# Side-chain swaps in a minibinder against a DUF4783 protein

The target is a DUF4783 domain-containing protein from Rhodanobacteraceae.

Target sequence: MHRMIAITMLFALLALPAFAQQDAEQQKIAYLIDSVATLQGATFIRNGTEYDAKHAADHMRLKLRFAGSRVKTAEDFITYCGTGSSISGIKYTIRFRDGRVVDSATFLLGKLAEYEIGHEDHALIPPVH

Starting binder: GISEELKREYEKMLYNLLRSGGVDVTEEEVEEFMSKVKPEYSEEEAGLMMVEFILDLIKDSRGIEAAERILELMEKYMKELRRR

A model of the two together, with the target as the first chain:
Amino acid sequence: MHRMIAITMLFALLALPAFAQQDAEQQKIAYLIDSVATLQGATFIRNGTEYDAKHAADHMRLKLRFAGSRVKTAEDFITYCGTGSSISGIKYTIRFRDGRVVDSATFLLGKLAEYEIGHEDHALIPPVH
Amino acid sequence: GISEELKREYEKMLYNLLRSGGVDVTEEEVEEFMSKVKPEYSEEEAGLMMVEFILDLIKDSRGIEAAERILELMEKYMKELRRR
């Protein structure tokens, strides 16, 4: 009984780096989706149709569910869920309140960079190394 | 591959799930979509194509009823398409 508990605890300790890496990527993805969901005054454009920020975030959440095991990193999320239509190949774009139009992938890559700079000093384990 | 009879059964099941989920789709649109799904695609690629198909038909994406069942149907279809 006592030795079984010790072996289980040792197994958990050996798995910590893998769990920490997966959690770190999930936190980045959540930040990216939240950055979309809370963007004020933006219009998201998909195949010529306009959506508000909340609907765009819901679209990305749905795509993330379908992407399954192909999304391991935040960069995978941007590639498979945030870049464009898997059928038409047309890129998603964002029109900001001031009229600028930016590729969704470009916006998301910028947000990922902001997140990584802000969290680099707190990480004991490098995010994607 | 998949027989034509079995393929039509999957098309009808998909059509019914989409209609019951609030997606205003025709049987012809489902048939055309299914013809684009190839055996060399991964299950994830086919699933992403399904999401794009649904999103093209719905401007208000507050939710798609039966989405989980549609995903499961697509996974089963890919297995049949590849193995037969």
């Amino acid at each position: 009984m006592h030795r079984m508990i010790a072996i289980t605890m040792l197994f958990a300790l050996l798995a910590l780096p893998a769990f920490a890496q997966q959690d770190a990527e999930q936190q980045k993805i959540a930040y990216l989706i939240d950055s979309v969901a809370t963007l004020q005054g933006a219009t998201f454009i998909r195949n010529g149709t306009e959506y508000d920020a909340k609907h765009a975030a819901d679209h990305m959440r749905l795509k993330l569910r379908f992407a399954g095991s192909r999304v391991k990193t935040a960069e995978d999320f941007i590639t498979y869920c945030g870049t464009g239509s898997s059928i038409s190949g047309i890129k998603y774009t964002i029109r900001f309140r001031d009229g600028r139009v930016v590729d969704s992938a470009t916006f998301l890559l910028g947000k990922l960079a902001e997140y990584e700079i802000g969290h680099e000093d707190h990480a004991l384990i490098p995010p994607v190394h | 591959g998949i027989s034509e009879e079995l393929k039509r059964e999957y098309e009808k099941m998909l059509y019914n799930l989409l209609r019951s989920g609030g997606v205003d789709v025709t049987e012809e649109e489902v048939e055309e979509f299914m013809s684009k799904v190839k055996p060399e695609y991964s299950e994830e690629e086919a699933g992403l194509m399904m999401v794009e198909f649904i999103l093209d038909l719905i401007k208000d994406s507050r939710g798609i009823e039966a989405a989980e069942r549609i995903l499961e149907l697509m996974e089963k279809y890919m297995k049949e398409l590849r193995r037969r």

All structures here are computed, and every verdict on binding is a prediction drawn from a modeled interface, not a measurement.

## Round 1: Val51Phe

Swapping the binder's Val51 for phenylalanine is predicted to diminish binding sharply. The valine, in helix 3, rests against the target's Leu62, Lys63 and Phe66, whereas the variant cannot be placed reliably. An aromatic ring is probably too bulky for this spot, and the starting design remains the incumbent.

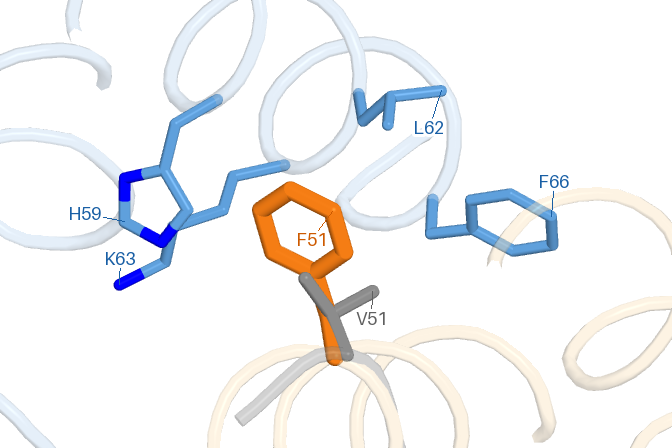
Val51Phe beside target Leu62, Lys63 and Phe66, with the old side chain gray, the new one orange and target residues blue. In every panel, a dashed line is a polar contact in that particular model; the description keeps to bonds found in a majority of the models.

## Round 2: Lys36Val

With Lys36Val, the binder is far less likely to bind, by the model. Lys36, in helix 2, only grazes the target's Ile87, yet valine leaves the complex without a dependable arrangement. So slight a contact does not explain the loss. Lysine stays.

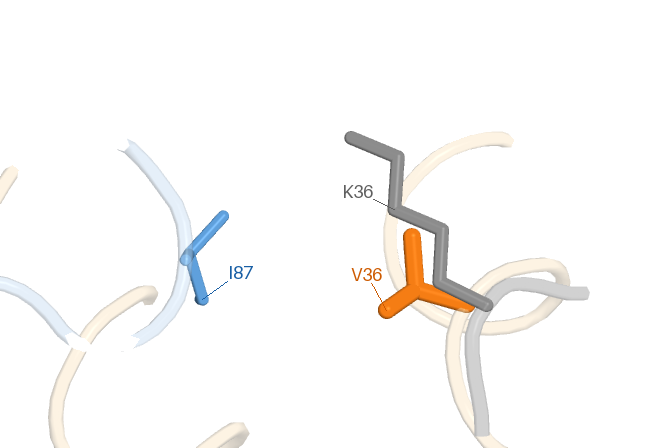
Lys36Val near target Ile87.

## Round 3: Leu48Ile

The Leu48Ile swap is computed to be unfavorable. Leu48, in helix 3, nestles against the target's Lys63, Ala67 and Tyr80; with isoleucine, the binder's position becomes uncertain. Isoleucine branches closer to the backbone, so shape probably matters here as well as hydrophobicity. Leucine is retained.

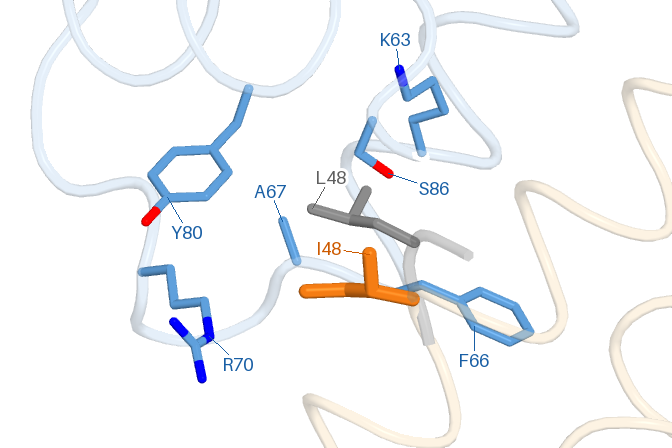
Leu48Ile among target Lys63, Ala67 and Tyr80.

## Round 4: Ser61Glu

Ser61Glu leaves predicted binding about the same. The serine, in helix 4, skims the target's His55, Asp58 and His59, while glutamate forms a backbone hydrogen bond with His55. Meanwhile, binder Met50 leaves target Phe66, and binder Glu52 loses its hydrogen bond to target Ser85. These changes may cancel out, and the incumbent stands.

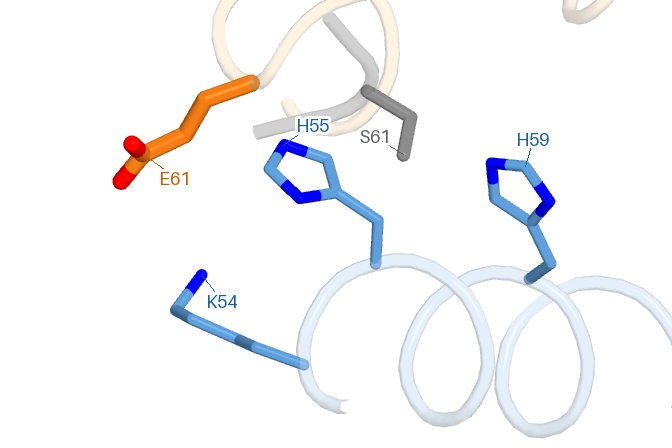
Ser61Glu near target His55 and His59.

## Round 5: Glu44Arg

Glu44Arg is computed to be strongly unfavorable. In helix 3, Glu44 lies against the target's Ala67 and Arg70, hydrogen-bonds to Ser69 and forms a salt bridge with Arg70. The arginine variant has no trustworthy placement, plausibly because attraction to Arg70 turns into repulsion. Glutamate is kept.

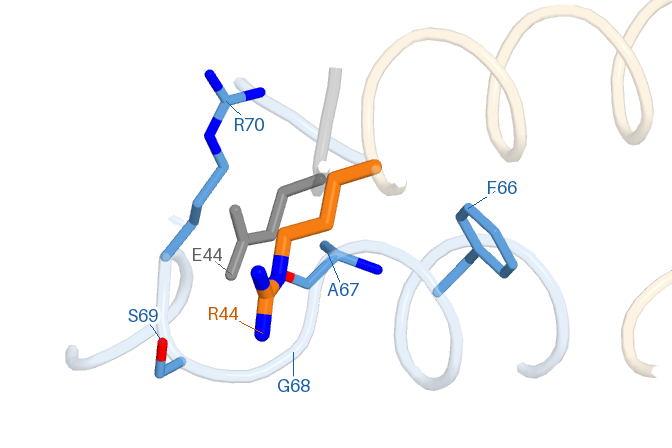
Glu44Arg beside target Ala67, Ser69 and Arg70.

## Round 6: Val51Met

Methionine in place of Val51 makes the design much less likely to bind, by the model. Valine's fit against target Leu62, Lys63 and Phe66 gives way to an unresolved binding mode. Methionine is flexible but, like phenylalanine, larger than valine, which again suggests limited room. The swap is dropped.

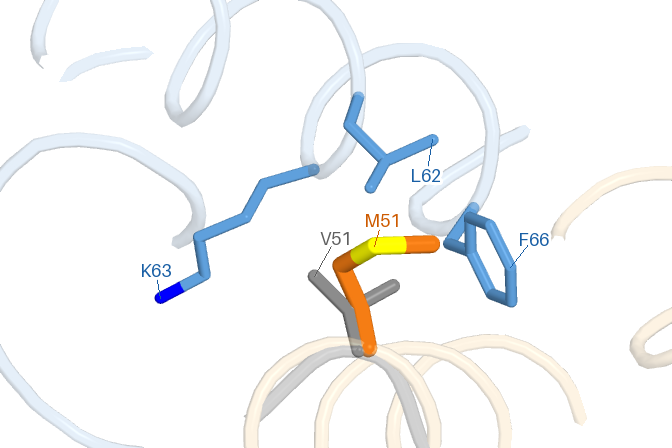
Val51Met, laid onto the earlier design's pose, beside target Leu62, Lys63 and Phe66.

## Round 7: Glu52Asp

Shortening Glu52 to aspartate is predicted to boost binding. The glutamate, in helix 3, forms salt bridges with the target's Arg46 and Lys63 and hydrogen-bonds to Ser85 and Tyr92. Aspartate retains only the Lys63 bridge from that set, but stays against the target's Ser85–Ile87 loop and gains hydrogen bonds to Ser86, including its backbone.

Nearby, binder Asp56 trades its salt bridge with target Arg46 for a hydrogen bond to Ser85, and binder Met50 leaves target Phe66. The shorter acid seems to suit the loop well enough to outweigh the losses. This variant becomes the incumbent.

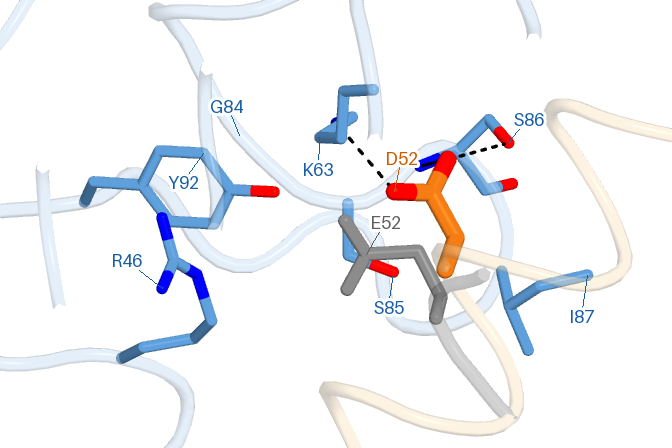
Glu52Asp among target Arg46, Lys63, Ser85, Ser86 and Tyr92.

## Round 8: Leu71Tyr

Leu71Tyr is computed to be roughly neutral. Either side chain at this helix 4 position leans on the target's Phe66, so the ring apparently adds little. Binder Glu44 gains a hydrogen bond to the backbone of target Ser69 but loses touch with Ala67. The incumbent keeps leucine.

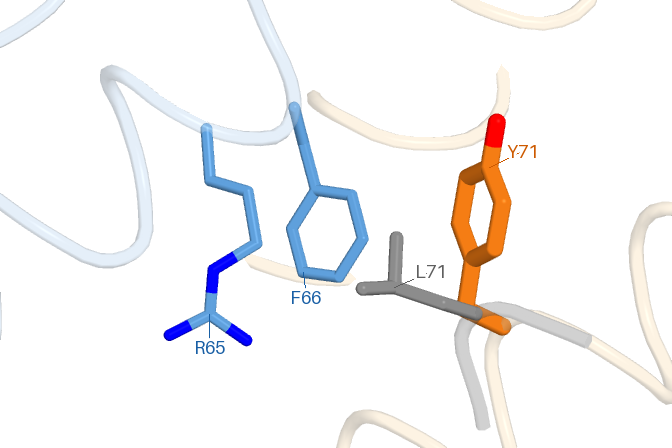
Leu71Tyr beside target Arg65 and Phe66.

## Round 9: Phe53Val

A steep drop in binding is predicted for Phe53Val. Phe53, in helix 3, merely brushes the target's Ile87, but the valine variant finds no convincing position. The contacts do not account for this; the ring may instead support the binder's own fold. Phenylalanine remains.

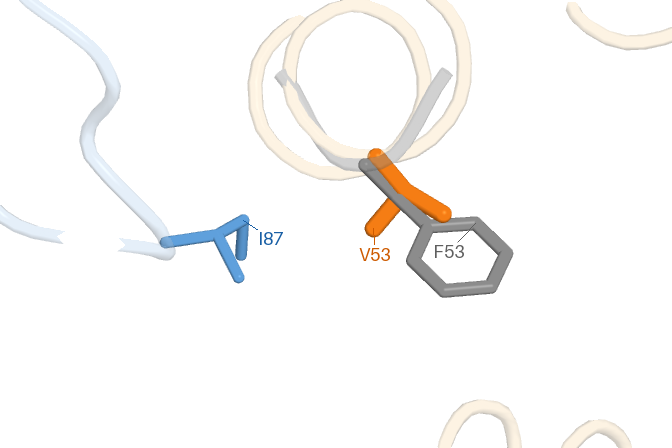
Phe53Val near target Ile87.

## Round 10: Asp56His

The Asp56His variant is far less likely to bind, by the model. Asp56, in helix 3, makes a backbone hydrogen bond with the target's Asn47 and also hydrogen-bonds to Ser85. With histidine, the complex cannot be modeled with confidence. A compact acid probably suits these polar loops better than a mostly neutral ring, and aspartate stays.

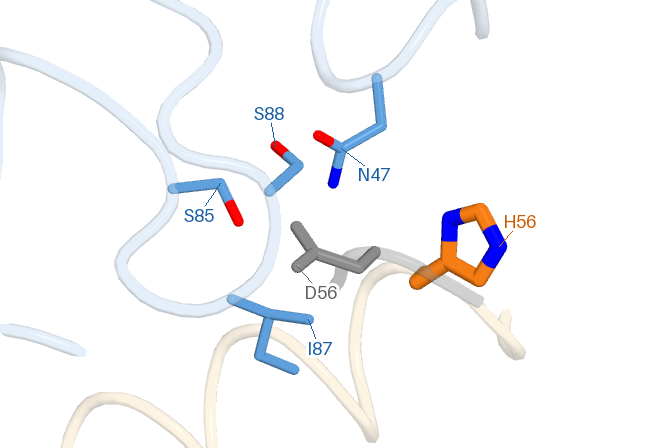
Asp56His beside target Asn47 and Ser85.

## Round 11: Phe33Leu

Phe33Leu is computed to be favorable. From helix 2, leucine touches the target's Ile87 just as phenylalanine does, and the differences appear elsewhere. Binder Leu48 reaches target Phe66, and both Leu48 and Met49 gain backbone hydrogen bonds with target Ser86. Some packing is lost: binder Met49, Val51 and Asp52 ease away from target Ile87, Leu62 and Ser86, respectively.

The smaller hydrophobic side chain may let helix 3 settle differently against the target. Leu33 joins Asp52 in the new incumbent.

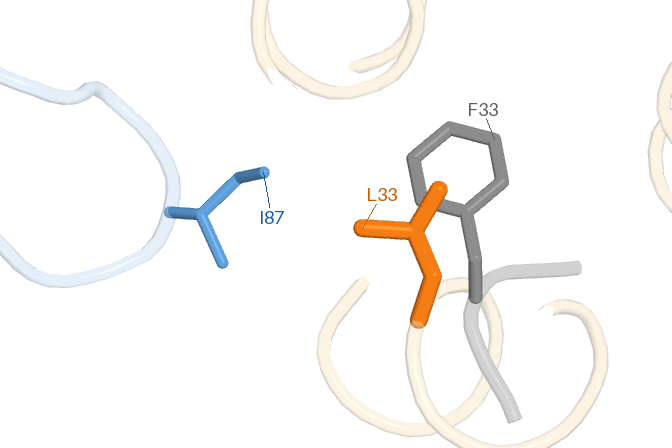
Phe33Leu beside target Ile87.

## Round 12: Glu43Lys

Reversing a charge with Glu43Lys is predicted to diminish binding greatly. Neither residue at this helix 3 position has a lasting target contact. Still, binder Leu33 loses target Ile87, and binder Leu48 and Met49 lose their backbone bonds to target Ser86, although binder Leu55 and Asp56 gain contacts. The effect appears indirect, perhaps electrostatic, given target Arg70 beside the neighboring Glu44. The incumbent is unchanged.

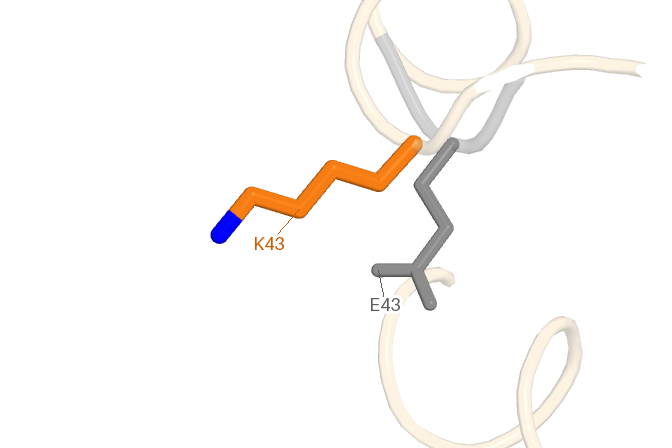
Glu43Lys, with no target residue close enough to be drawn.

## Round 13: Leu33Pro

Proline in place of Leu33 makes the design less likely to bind, by the model. Leucine's contact with target Ile87 dwindles to a graze, and binder Val51 parts from target Lys63. New contacts, including those of binder Lys36 and Met49 with Ile87, apparently fail to compensate. Proline may also distort helix 2. Leucine is kept.

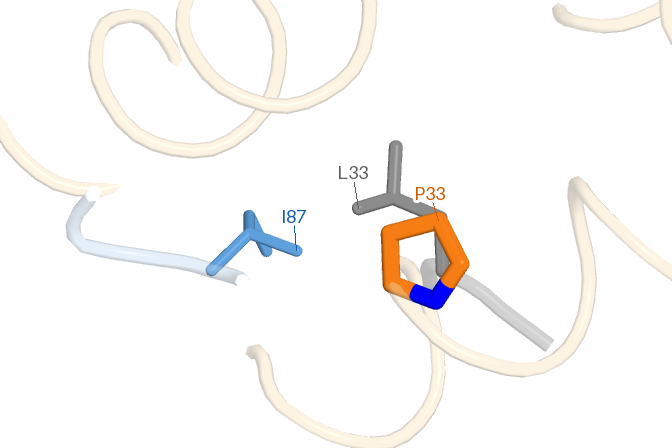
Leu33Pro near target Ile87.

## Round 14: Asp56Gln

Asp56Gln is computed to be highly unfavorable. In the present incumbent, Asp56 forms a salt bridge with the target's Arg46 and a hydrogen bond to Asn47. Glutamine rests against Asn47 and hydrogen-bonds to Ser85 but cannot supply the salt bridge; binder Val51 also loses target Lys63. Together with histidine, this suggests that the negative charge matters, so Asp56 remains.

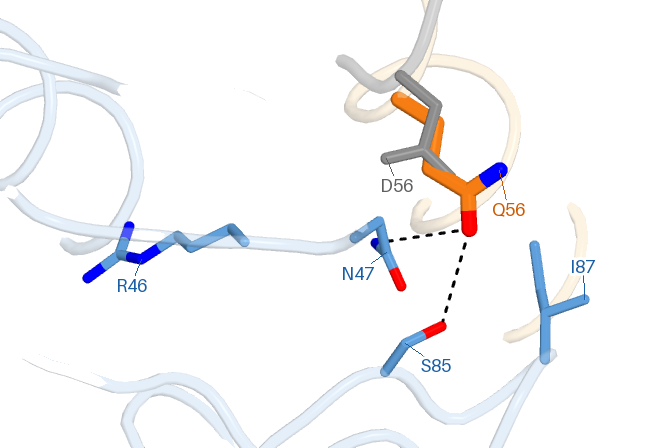
Asp56Gln among target Arg46, Asn47 and Ser85.

## Round 15: Val51Asn

Val51Asn is predicted to diminish binding severely. Valine now contacts the target's Lys63 and Phe66, while the asparagine variant has no reliable placement. Although close to valine in size, asparagine brings a polar amide that is probably costly to bury against an aromatic ring and lysine's hydrocarbon stem. The incumbent holds.

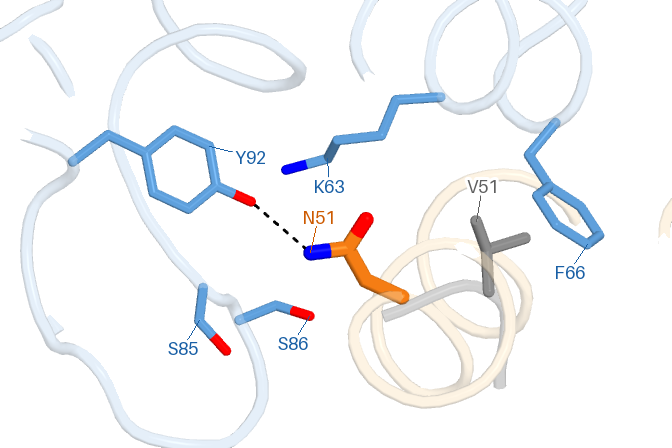
Val51Asn beside target Lys63 and Phe66.

## Round 16: Asp52Lys

With Asp52Lys, the design is much less likely to bind, by the model. In the incumbent, Asp52 forms salt bridges with both Arg46 and Lys63 of the target and hydrogen-bonds to Ser86 and Tyr92. Lysine leaves the binding mode undetermined, most likely because it puts a positive charge between positive partners. Aspartate is retained.

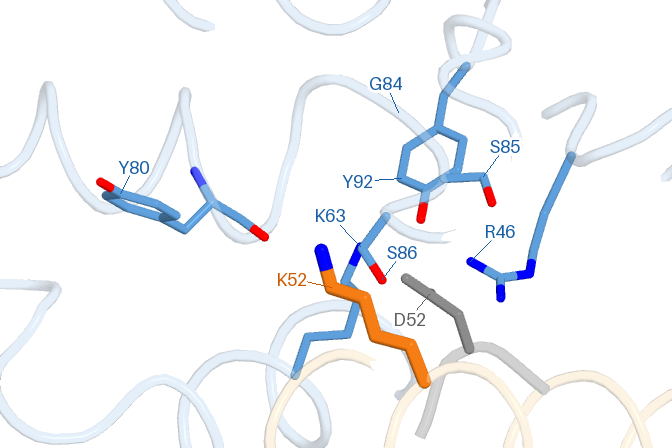
Asp52Lys, laid onto the earlier design's pose, among target Arg46, Lys63, Ser86 and Tyr92.

## Round 17: Met74Tyr

The Met74Tyr swap is computed to be very unfavorable. Both residues reach the target's Phe66 from helix 4. With tyrosine, however, binder Leu48 and Met49 lose their backbone bonds to target Ser86, and binder Val51 shifts from target Lys63 toward Leu62. The rigid ring may nudge the binder out of position, though the contacts alone hardly explain so large an effect. Methionine stays.

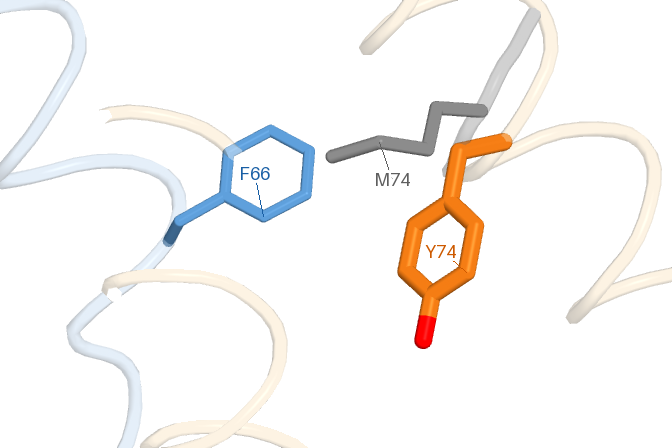
Met74Tyr beside target Phe66.

## Round 18: Val51Ala

Trimming Val51 to alanine is predicted to boost binding greatly. Alanine keeps the contact with target Phe66 and gives up Lys63, which binder Leu55 now touches. Binder Met49 regains target Ile87, and binder Asp56 gains a backbone hydrogen bond with target Asn47. The backbone bonds from binder Leu48 and Met49 to target Ser86 disappear, so they seem dispensable, and binder Asp52 leaves target Ile87.

Considering phenylalanine, methionine and asparagine too, the likely explanation is a tight, nonpolar site where a methyl group lets the helix seat better. Alanine is carried forward.

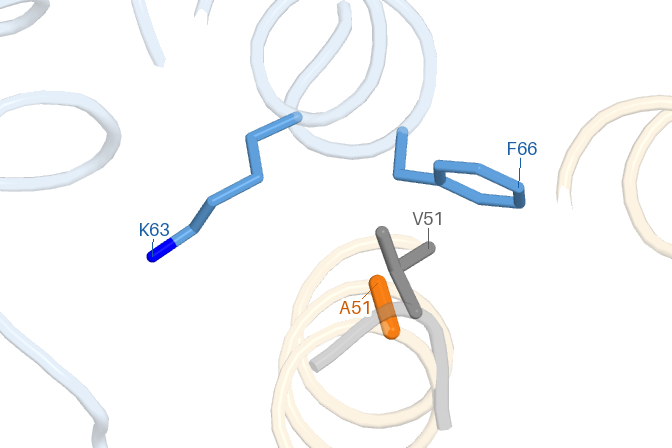
Val51Ala beside target Lys63 and Phe66.

## What the target wants

The best design combines Phe33Leu, Val51Ala and Glu52Asp. Its interface is modeled with confidence, and it is predicted to be far more likely to bind than the starting design.

Final binder: GISEELKREYEKMLYNLLRSGGVDVTEEEVEELMSKVKPEYSEEEAGLMMADFILDLIKDSRGIEAAERILELMEKYMKELRRR

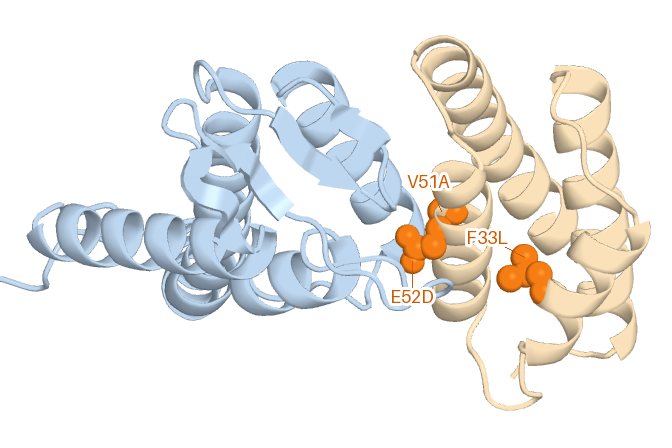
The final complex, with the target pale blue, the binder pale orange and side chains that differ from the start as orange spheres.

The predictions favor nonpolar cover for the target's Phe66, supplied by binder Leu48, Ala51, Leu71, Met74 and Met78. Shape matters: alanine suits position 51, leucine outperforms isoleucine at 48, and methionine outperforms tyrosine at 74. Binder Leu33 and Met49 cover target Ile87, with leucine preferred over phenylalanine or proline at 33.

They also favor acids facing the target's basic residues. Binder Asp52 pairs with target Arg46 and Lys63 while hydrogen-bonding to Ser86, and binder Asp56 engages target Arg46, Asn47 and Ser85. Binder Glu44 hydrogen-bonds to target Ser69 beside Arg70, while the untested binder residues Glu45 and Glu75 form salt bridges with target Arg70 and Arg65, respectively.

The predictions argue against positive charges at binder positions 43, 44 and 52, loss of the acid at 56, and larger or polar side chains at 51. They also favor keeping binder Lys36 and Phe53, where valine is costly even though both residues scarcely meet the target.